User: What is the target?

Expert: A YopX domain-containing protein from Flammeovirga, possibly just one domain of it.

User: These are the sequences, with a 73-residue minibinder as the starting design.

Target: MNLRKWFTNFFTSANKQNIDFWDGATSIINIKARFISLQQGYIEMHALKHLKKEQDVIKLENVQGYYSFNGHNSWATTSTYTGNLKIEHLKDNKYDCTWEMGIGNQTQKGNGFLFEDLLCINFTYKDKDSLFKGITIYKFINQTEAKGFWIEEGIYEVGFEEISLKNKGFI

Binder: MSPYRGRDYLDDPSRRLDSFEPAAQARLAELWREVDRAFEAYLRDSDSLRNQVRLILAWLDVMEYALAARRAQ

Folding the sequences together gives this model.
Amino acid sequence: MNLRKWFTNFFTSANKQNIDFWDGATSIINIKARFISLQQGYIEMHALKHLKKEQDVIKLENVQGYYSFNGHNSWATTSTYTGNLKIEHLKDNKYDCTWEMGIGNQTQKGNGFLFEDLLCINFTYKDKDSLFKGITIYKFINQTEAKGFWIEEGIYEVGFEEISLKNKGFI
Amino acid sequence: MSPYRGRDYLDDPSRRLDSFEPAAQARLAELWREVDRAFEAYLRDSDSLRNQVRLILAWLDVMEYALAARRAQ
């Protein structure tokens, strides 16, 4: 893995001096390890029947495209949802995401970054008159499919989600 | 029918703050305040990698503690 090049490119494109010793590389590496550990902990706690065995780390170039998603608001309930996810590449490793849920009743928006096989997005949405926030982390299994979970304000449980590329489209 | 992601799972009280013991609720409230601070910083400059990472880490702190607290009960 070319961590030095990845971080150099990312910080250079953000127009920051490389001398700023914010501990970004360690922080981002820790996100991956913590995500894996947290995901495993929730799998074990809820006795999930099937999660496809994780593949080796896959170097991803550009994950832009239009995806379908299928997810669970809580793996312990029958509350499920589907929709369309637009992943838009901005510059370097930076991305925007837009989720259109069900029959268009809810839109969620976020931005973030791709690190190795992880797409890490901070999102927001409105429900009635309130603004909600959370994170979604997708771990790509290959260039076209990812699995992940999301965490949301006020809820101490995770949702699970799978996405599959429908087409890359020109965005 | 639940055609969208989000608040529908609030029907399960075991997933809310009041399902934890009082000491855990207090600790989660402290961790939650850092999420709010990180979110405010993120809103001021959402393109900043530092702000994006800080917010993600704050969420992970909350959820890791919540998982550990549930396992201890």

What is the site like?

Expert: The binder's third helix lies against a hydrophobic surface including target I31, F113 and I135, with R34 and E44 nearby. Its N-terminal region reaches target W150 and the loop carrying I155, Y156 and E157. All structures and binding effects here are computed, not measured.

User: Can I order Y to Q at position 9, M to I at 63 and L to V at 67 without worrying about losing binding?

Expert: Yes, predicted binding holds steady. Binder Q9 still touches target I155, and I63 stays against L38 and I151 while adding Y156 and E157. The shorter V67 loses target G41, Y42 and M45, so gains and losses may cancel.

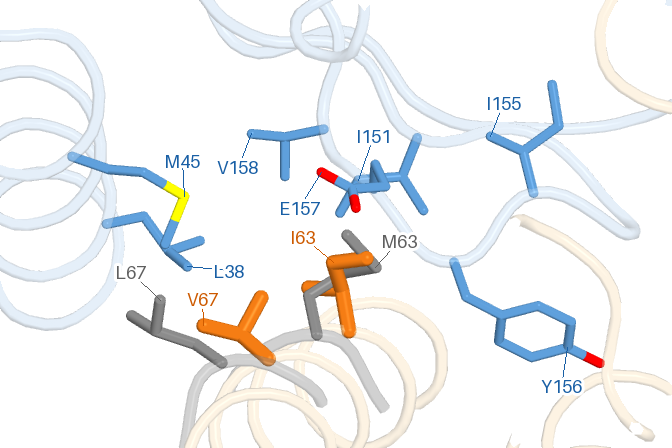
M to I at 63 and L to V at 67 near target L38, M45 and I151, with old side chains gray, new ones orange and target residues blue. The close-ups each come from a single predicted structure, whose polar contacts are dashed; some don't hold up in repeat predictions, and the text doesn't count them.

User: Good or bad for binding: R to E at position 15?

Expert: Neither, by prediction. Binder R15 touches target E157 and the glutamate has no stable partner, suggesting that contact matters little.

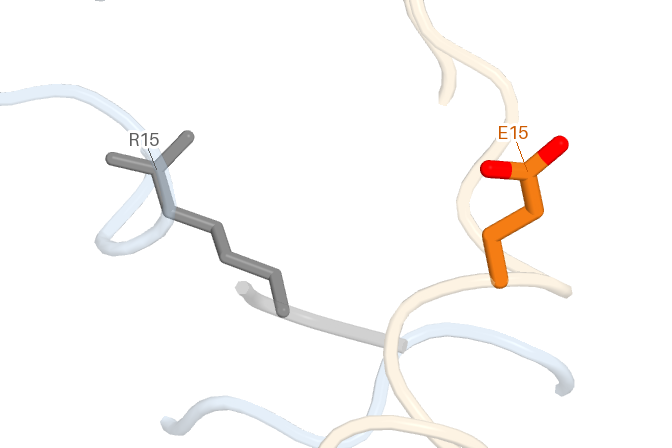
R to E at 15, with the old binder overlaid on the new pose and no target residue near enough to draw.

User: Is binding lost with L to I at position 10, F to Q at 20 and Y to W at 42?

Expert: No, it's predicted to be preserved. Binder I10 only grazes target I155, while Q20 keeps the contact with Y156. Binder W42 trades a hydrogen bond to target N111 for packing against N111, G112 and F113, perhaps an even exchange.

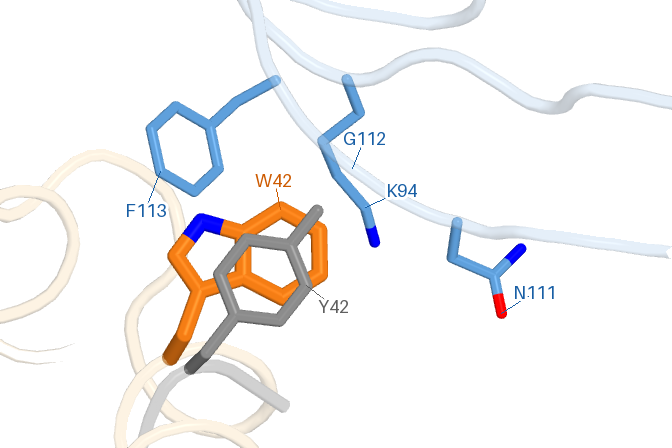
Y to W at 42 near target N111, G112 and F113, with the old binder overlaid on the new pose.

User: Would R to E at position 50 tighten or loosen the grip on the target?

Expert: Tighten it, in the model, so this variant becomes the running best. Binder R50 lies against target W22 and forms a salt bridge with D20, whereas E50 makes no lasting contact. Binder S46 gains a backbone hydrogen bond to target N111, but the contacts don't clearly explain the improvement.

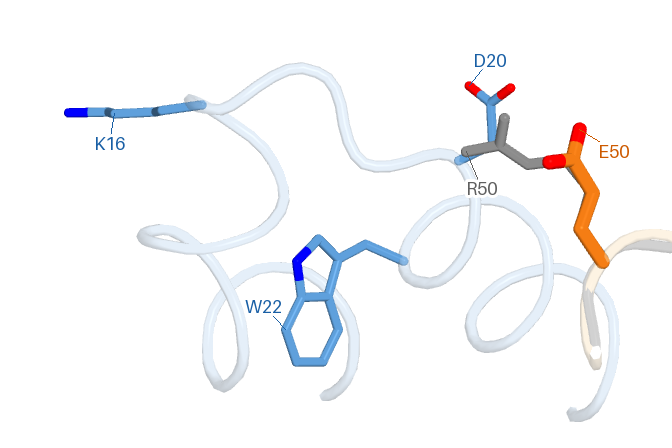
R to E at 50 near target K16, D20 and W22.

User: Following L to R at position 17, V to A at 35 and D to S at 36, how does the binder compare with the running best?

Expert: It's predicted to bind comparably. Binder R17 still rests on target Y156, but positions 35 and 36 lose target K133, including the aspartate's salt bridge. The pose shifts, and new backbone hydrogen bonds between binder R5 and target Q106 and Q108 may compensate.

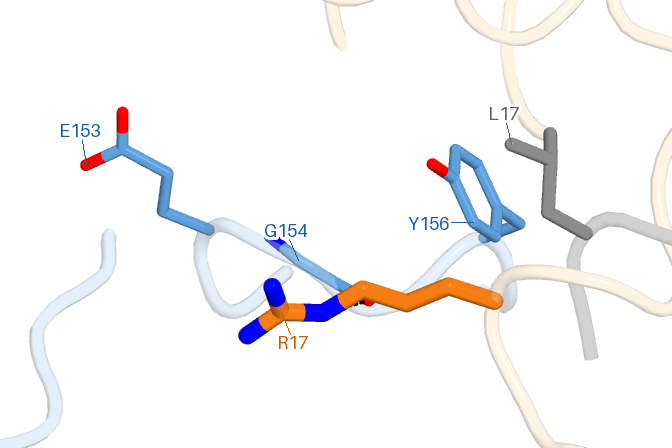
L to R at 17 near target G154 and Y156.

User: Can I safely order D to T at position 12, L to M at 17 and L to D at 60?

Expert: No, predicted binding drops sharply. Binder L60 sits against target I31, R34 and I137. Aspartate gains a salt bridge with R34 but loses I137, and the pose shifts. Binder T12 loses a faint touch on target W75, and M17 adds a backbone hydrogen bond to G154. Putting charge against hydrophobic side chains at 60 is the likeliest cost, though no variant isolates it.

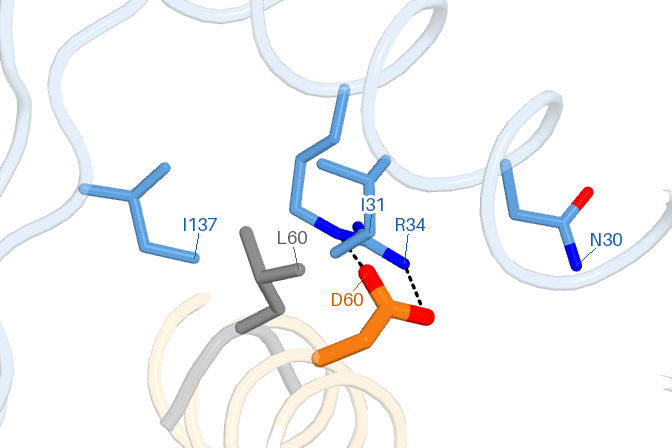
L to D at 60 near target I31, R34 and I137.

User: Good or bad: Y to L at position 9, L to R at 28 and I to V at 56?

Expert: Bad, according to the prediction. Binder L9 swaps target N73 for W75, and R28 leans more on Y156. V56 keeps target I31, F113 and C120 but no longer reaches I135. The smaller side chain may underfill this hydrophobic patch, though the three effects can't be separated.

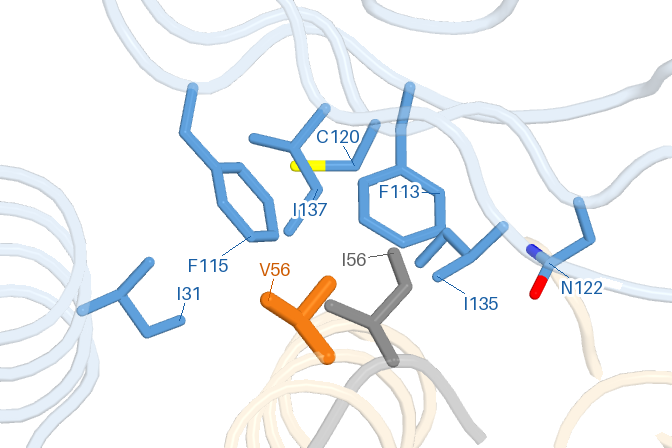
I to V at 56 near target I31, F113, C120 and I135.

User: Is binding lost with R to K at position 5, L to M at 49 and D to E at 61?

Expert: No, modelled binding is preserved. Binder K5 keeps the salt bridge to target E161, though not arginine's hydrogen bonds to Q108 and T136. M49 stays on target F113, and E61 still pairs with R34. Conserving charge and hydrophobicity may be enough.

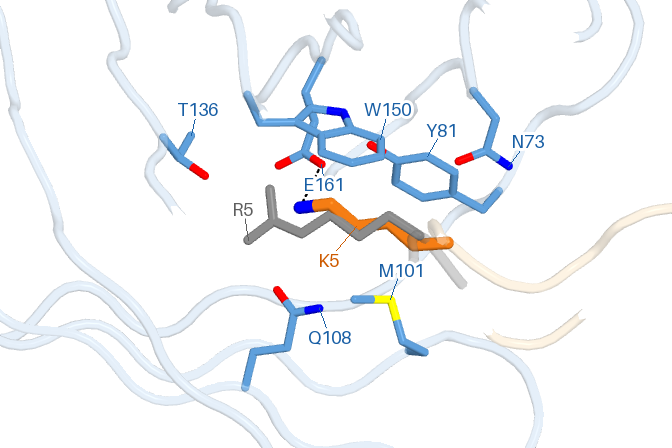
R to K at 5 near target Q108, T136 and E161.

User: Would P to E at position 3, R to P at 15 and L to D at 17 tighten or loosen the grip?

Expert: Neither, the model suggests. Binder position 3 only brushes the target before and after. P15 loses a backbone hydrogen bond to target Y156, D17 stops touching that tyrosine, and the pose shifts. These loop contacts appear replaceable.

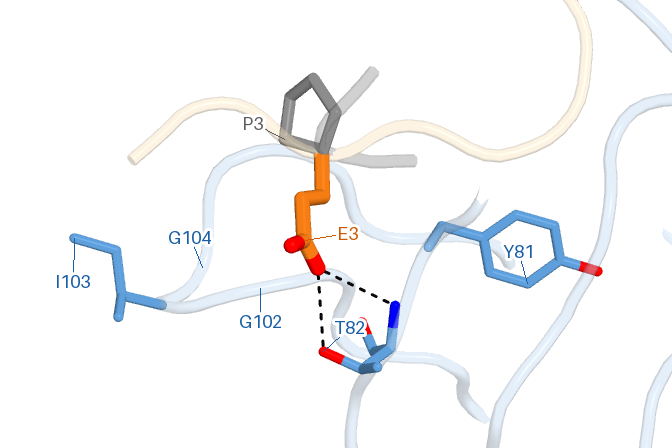
P to E at 3 near target Y81 and G102.

User: Following R to L at position 16, how does the binder compare with the running best?

Expert: Its computed binding is comparable. Binder R16 skims target Y156, while leucine settles against I155 and E157. Binder R5 loses its hydrogen bond to target T136, possibly offsetting the added packing.

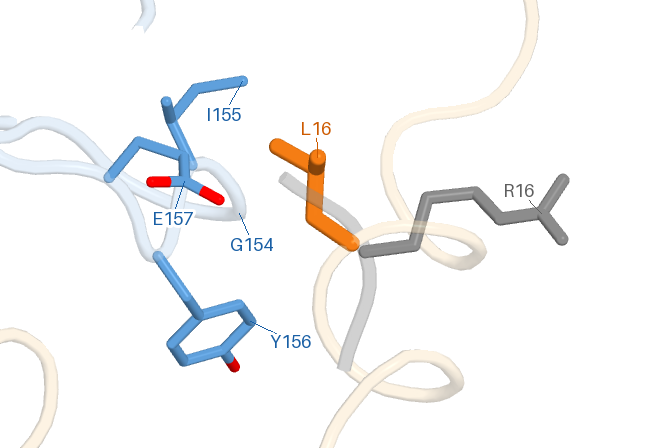
R to L at 16 near target I155, Y156 and E157.

User: Can I order Y to W at position 9 without risking binding?

Expert: Yes, binding is expected to hold. The larger ring keeps target N73 and I155 and adds W150, with no evident benefit.

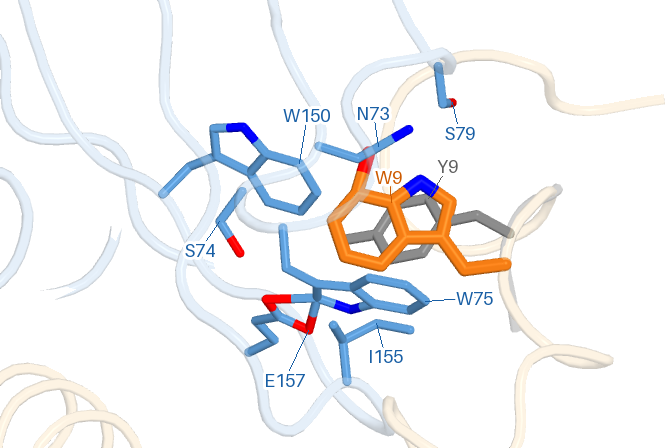
Y to W at 9 near target N73, W150 and I155.

User: Good or bad: Y to I at position 9, R to E at 70 and R to D at 71?

Expert: Very bad, by prediction. Binder R70 and R71 form salt bridges with target E157 and E44 respectively, and both rest on M45. Now E70 puts a negative charge near E157, D71 loses contact, and the pose shifts. Binder I9 hardly reaches the target, but other substitutions there are tolerated, so the charge reversals are the likelier cause.

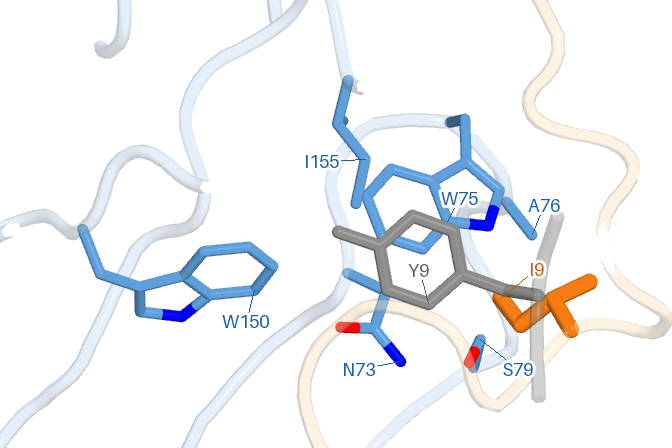
Y to I at 9 near target N73, S79 and I155.

User: Is binding lost with Y to R at position 4?

Expert: No, it's predicted to stay level. Binder Y4 just grazes target Q106, and R4 makes a backbone hydrogen bond to N73. Neither side chain seems to contribute much.

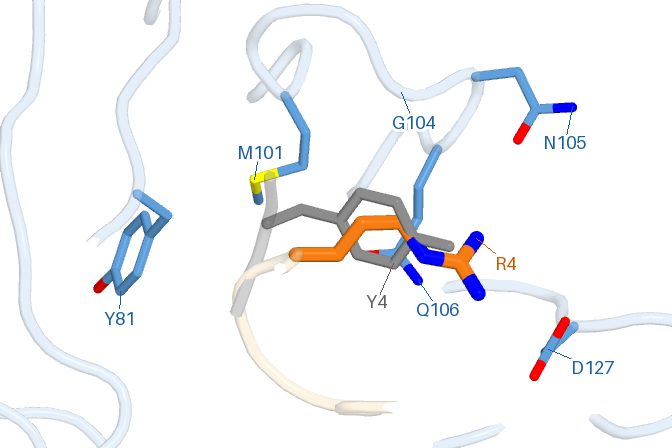
Y to R at 4 near target N105 and Q106.

User: Would W to D at position 32, W to H at 59 and M to Q at 63 tighten or loosen the grip?

Expert: Tighten it, the model says, making this the running best. Binder Q63 keeps methionine's packing on target L38 and I151 and adds hydrogen bonds to target Y42 and the backbone of I155 and E157. Binder H59 retains target G134 and I135 but loses K133, I151 and E152. D32 gives up tryptophan's packing and hydrogen-bonds to target Y156, despite sitting near the like-charged E153. Well-paired polar groups plausibly outweigh the lost bulk, but no single substitution can be credited.

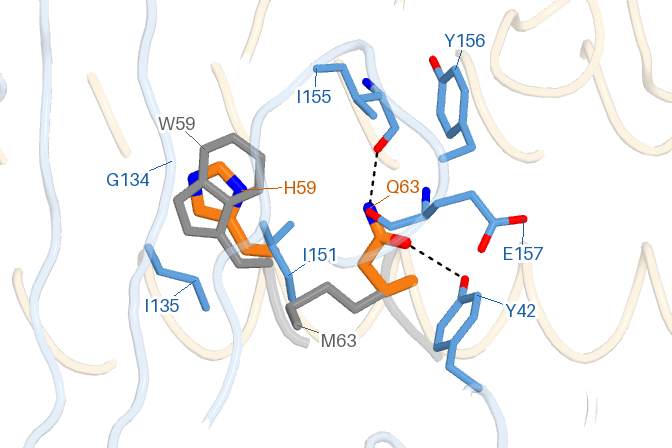
M to Q at 63 and W to H at 59 near target Y42, I135, I155 and E157.

User: Following Y to V at position 9, how does the binder compare with the running best?

Expert: It's predicted to bind comparably, so the running best stands. Valine touches target W75 and I155 instead of N73, again suggesting a permissive position.

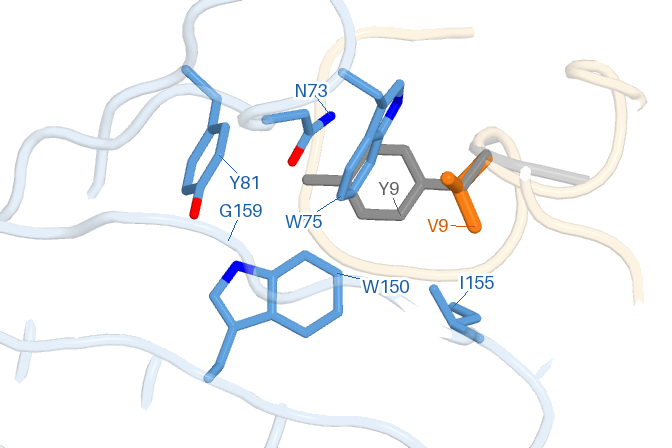
Y to V at 9 near target N73, W75 and I155.

User: Which design is best overall?

Expert: The one carrying R to E at 50, W to D at 32, W to H at 59 and M to Q at 63. It's predicted to bind better than the start, with a confidently modelled interface.

Its sequence: MSPYRGRDYLDDPSRRLDSFEPAAQARLAELDREVDRAFEAYLRDSDSLENQVRLILAHLDVQEYALAARRAQ

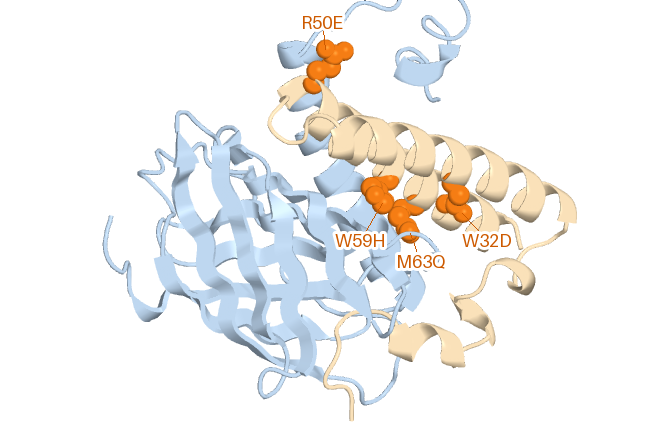
The whole final complex, with the target pale blue, the binder pale orange and changed side chains as orange spheres.

User: What does this target want from a binder?

Expert: The predictions favor a hydrophobic face on the third helix, with binder V53, I56 and L60 covering target I28, I31, F113 and I135. Around it, they favor complementary charges: positive at binder 5, 70 and 71 for target E161, E157 and E44, and negative at 61 and 64 for target R34. They also favor glutamate over arginine at binder 50, and D32, H59 and Q63 as a set, with the glutamine bonding to the target's loop backbone.

Binder positions 4, 9 and 15 to 17 look flexible in what they accept. The substitutions to avoid, judging only from combined variants, are a charge at 60, a smaller side chain at 56 and acidic residues at 70 and 71.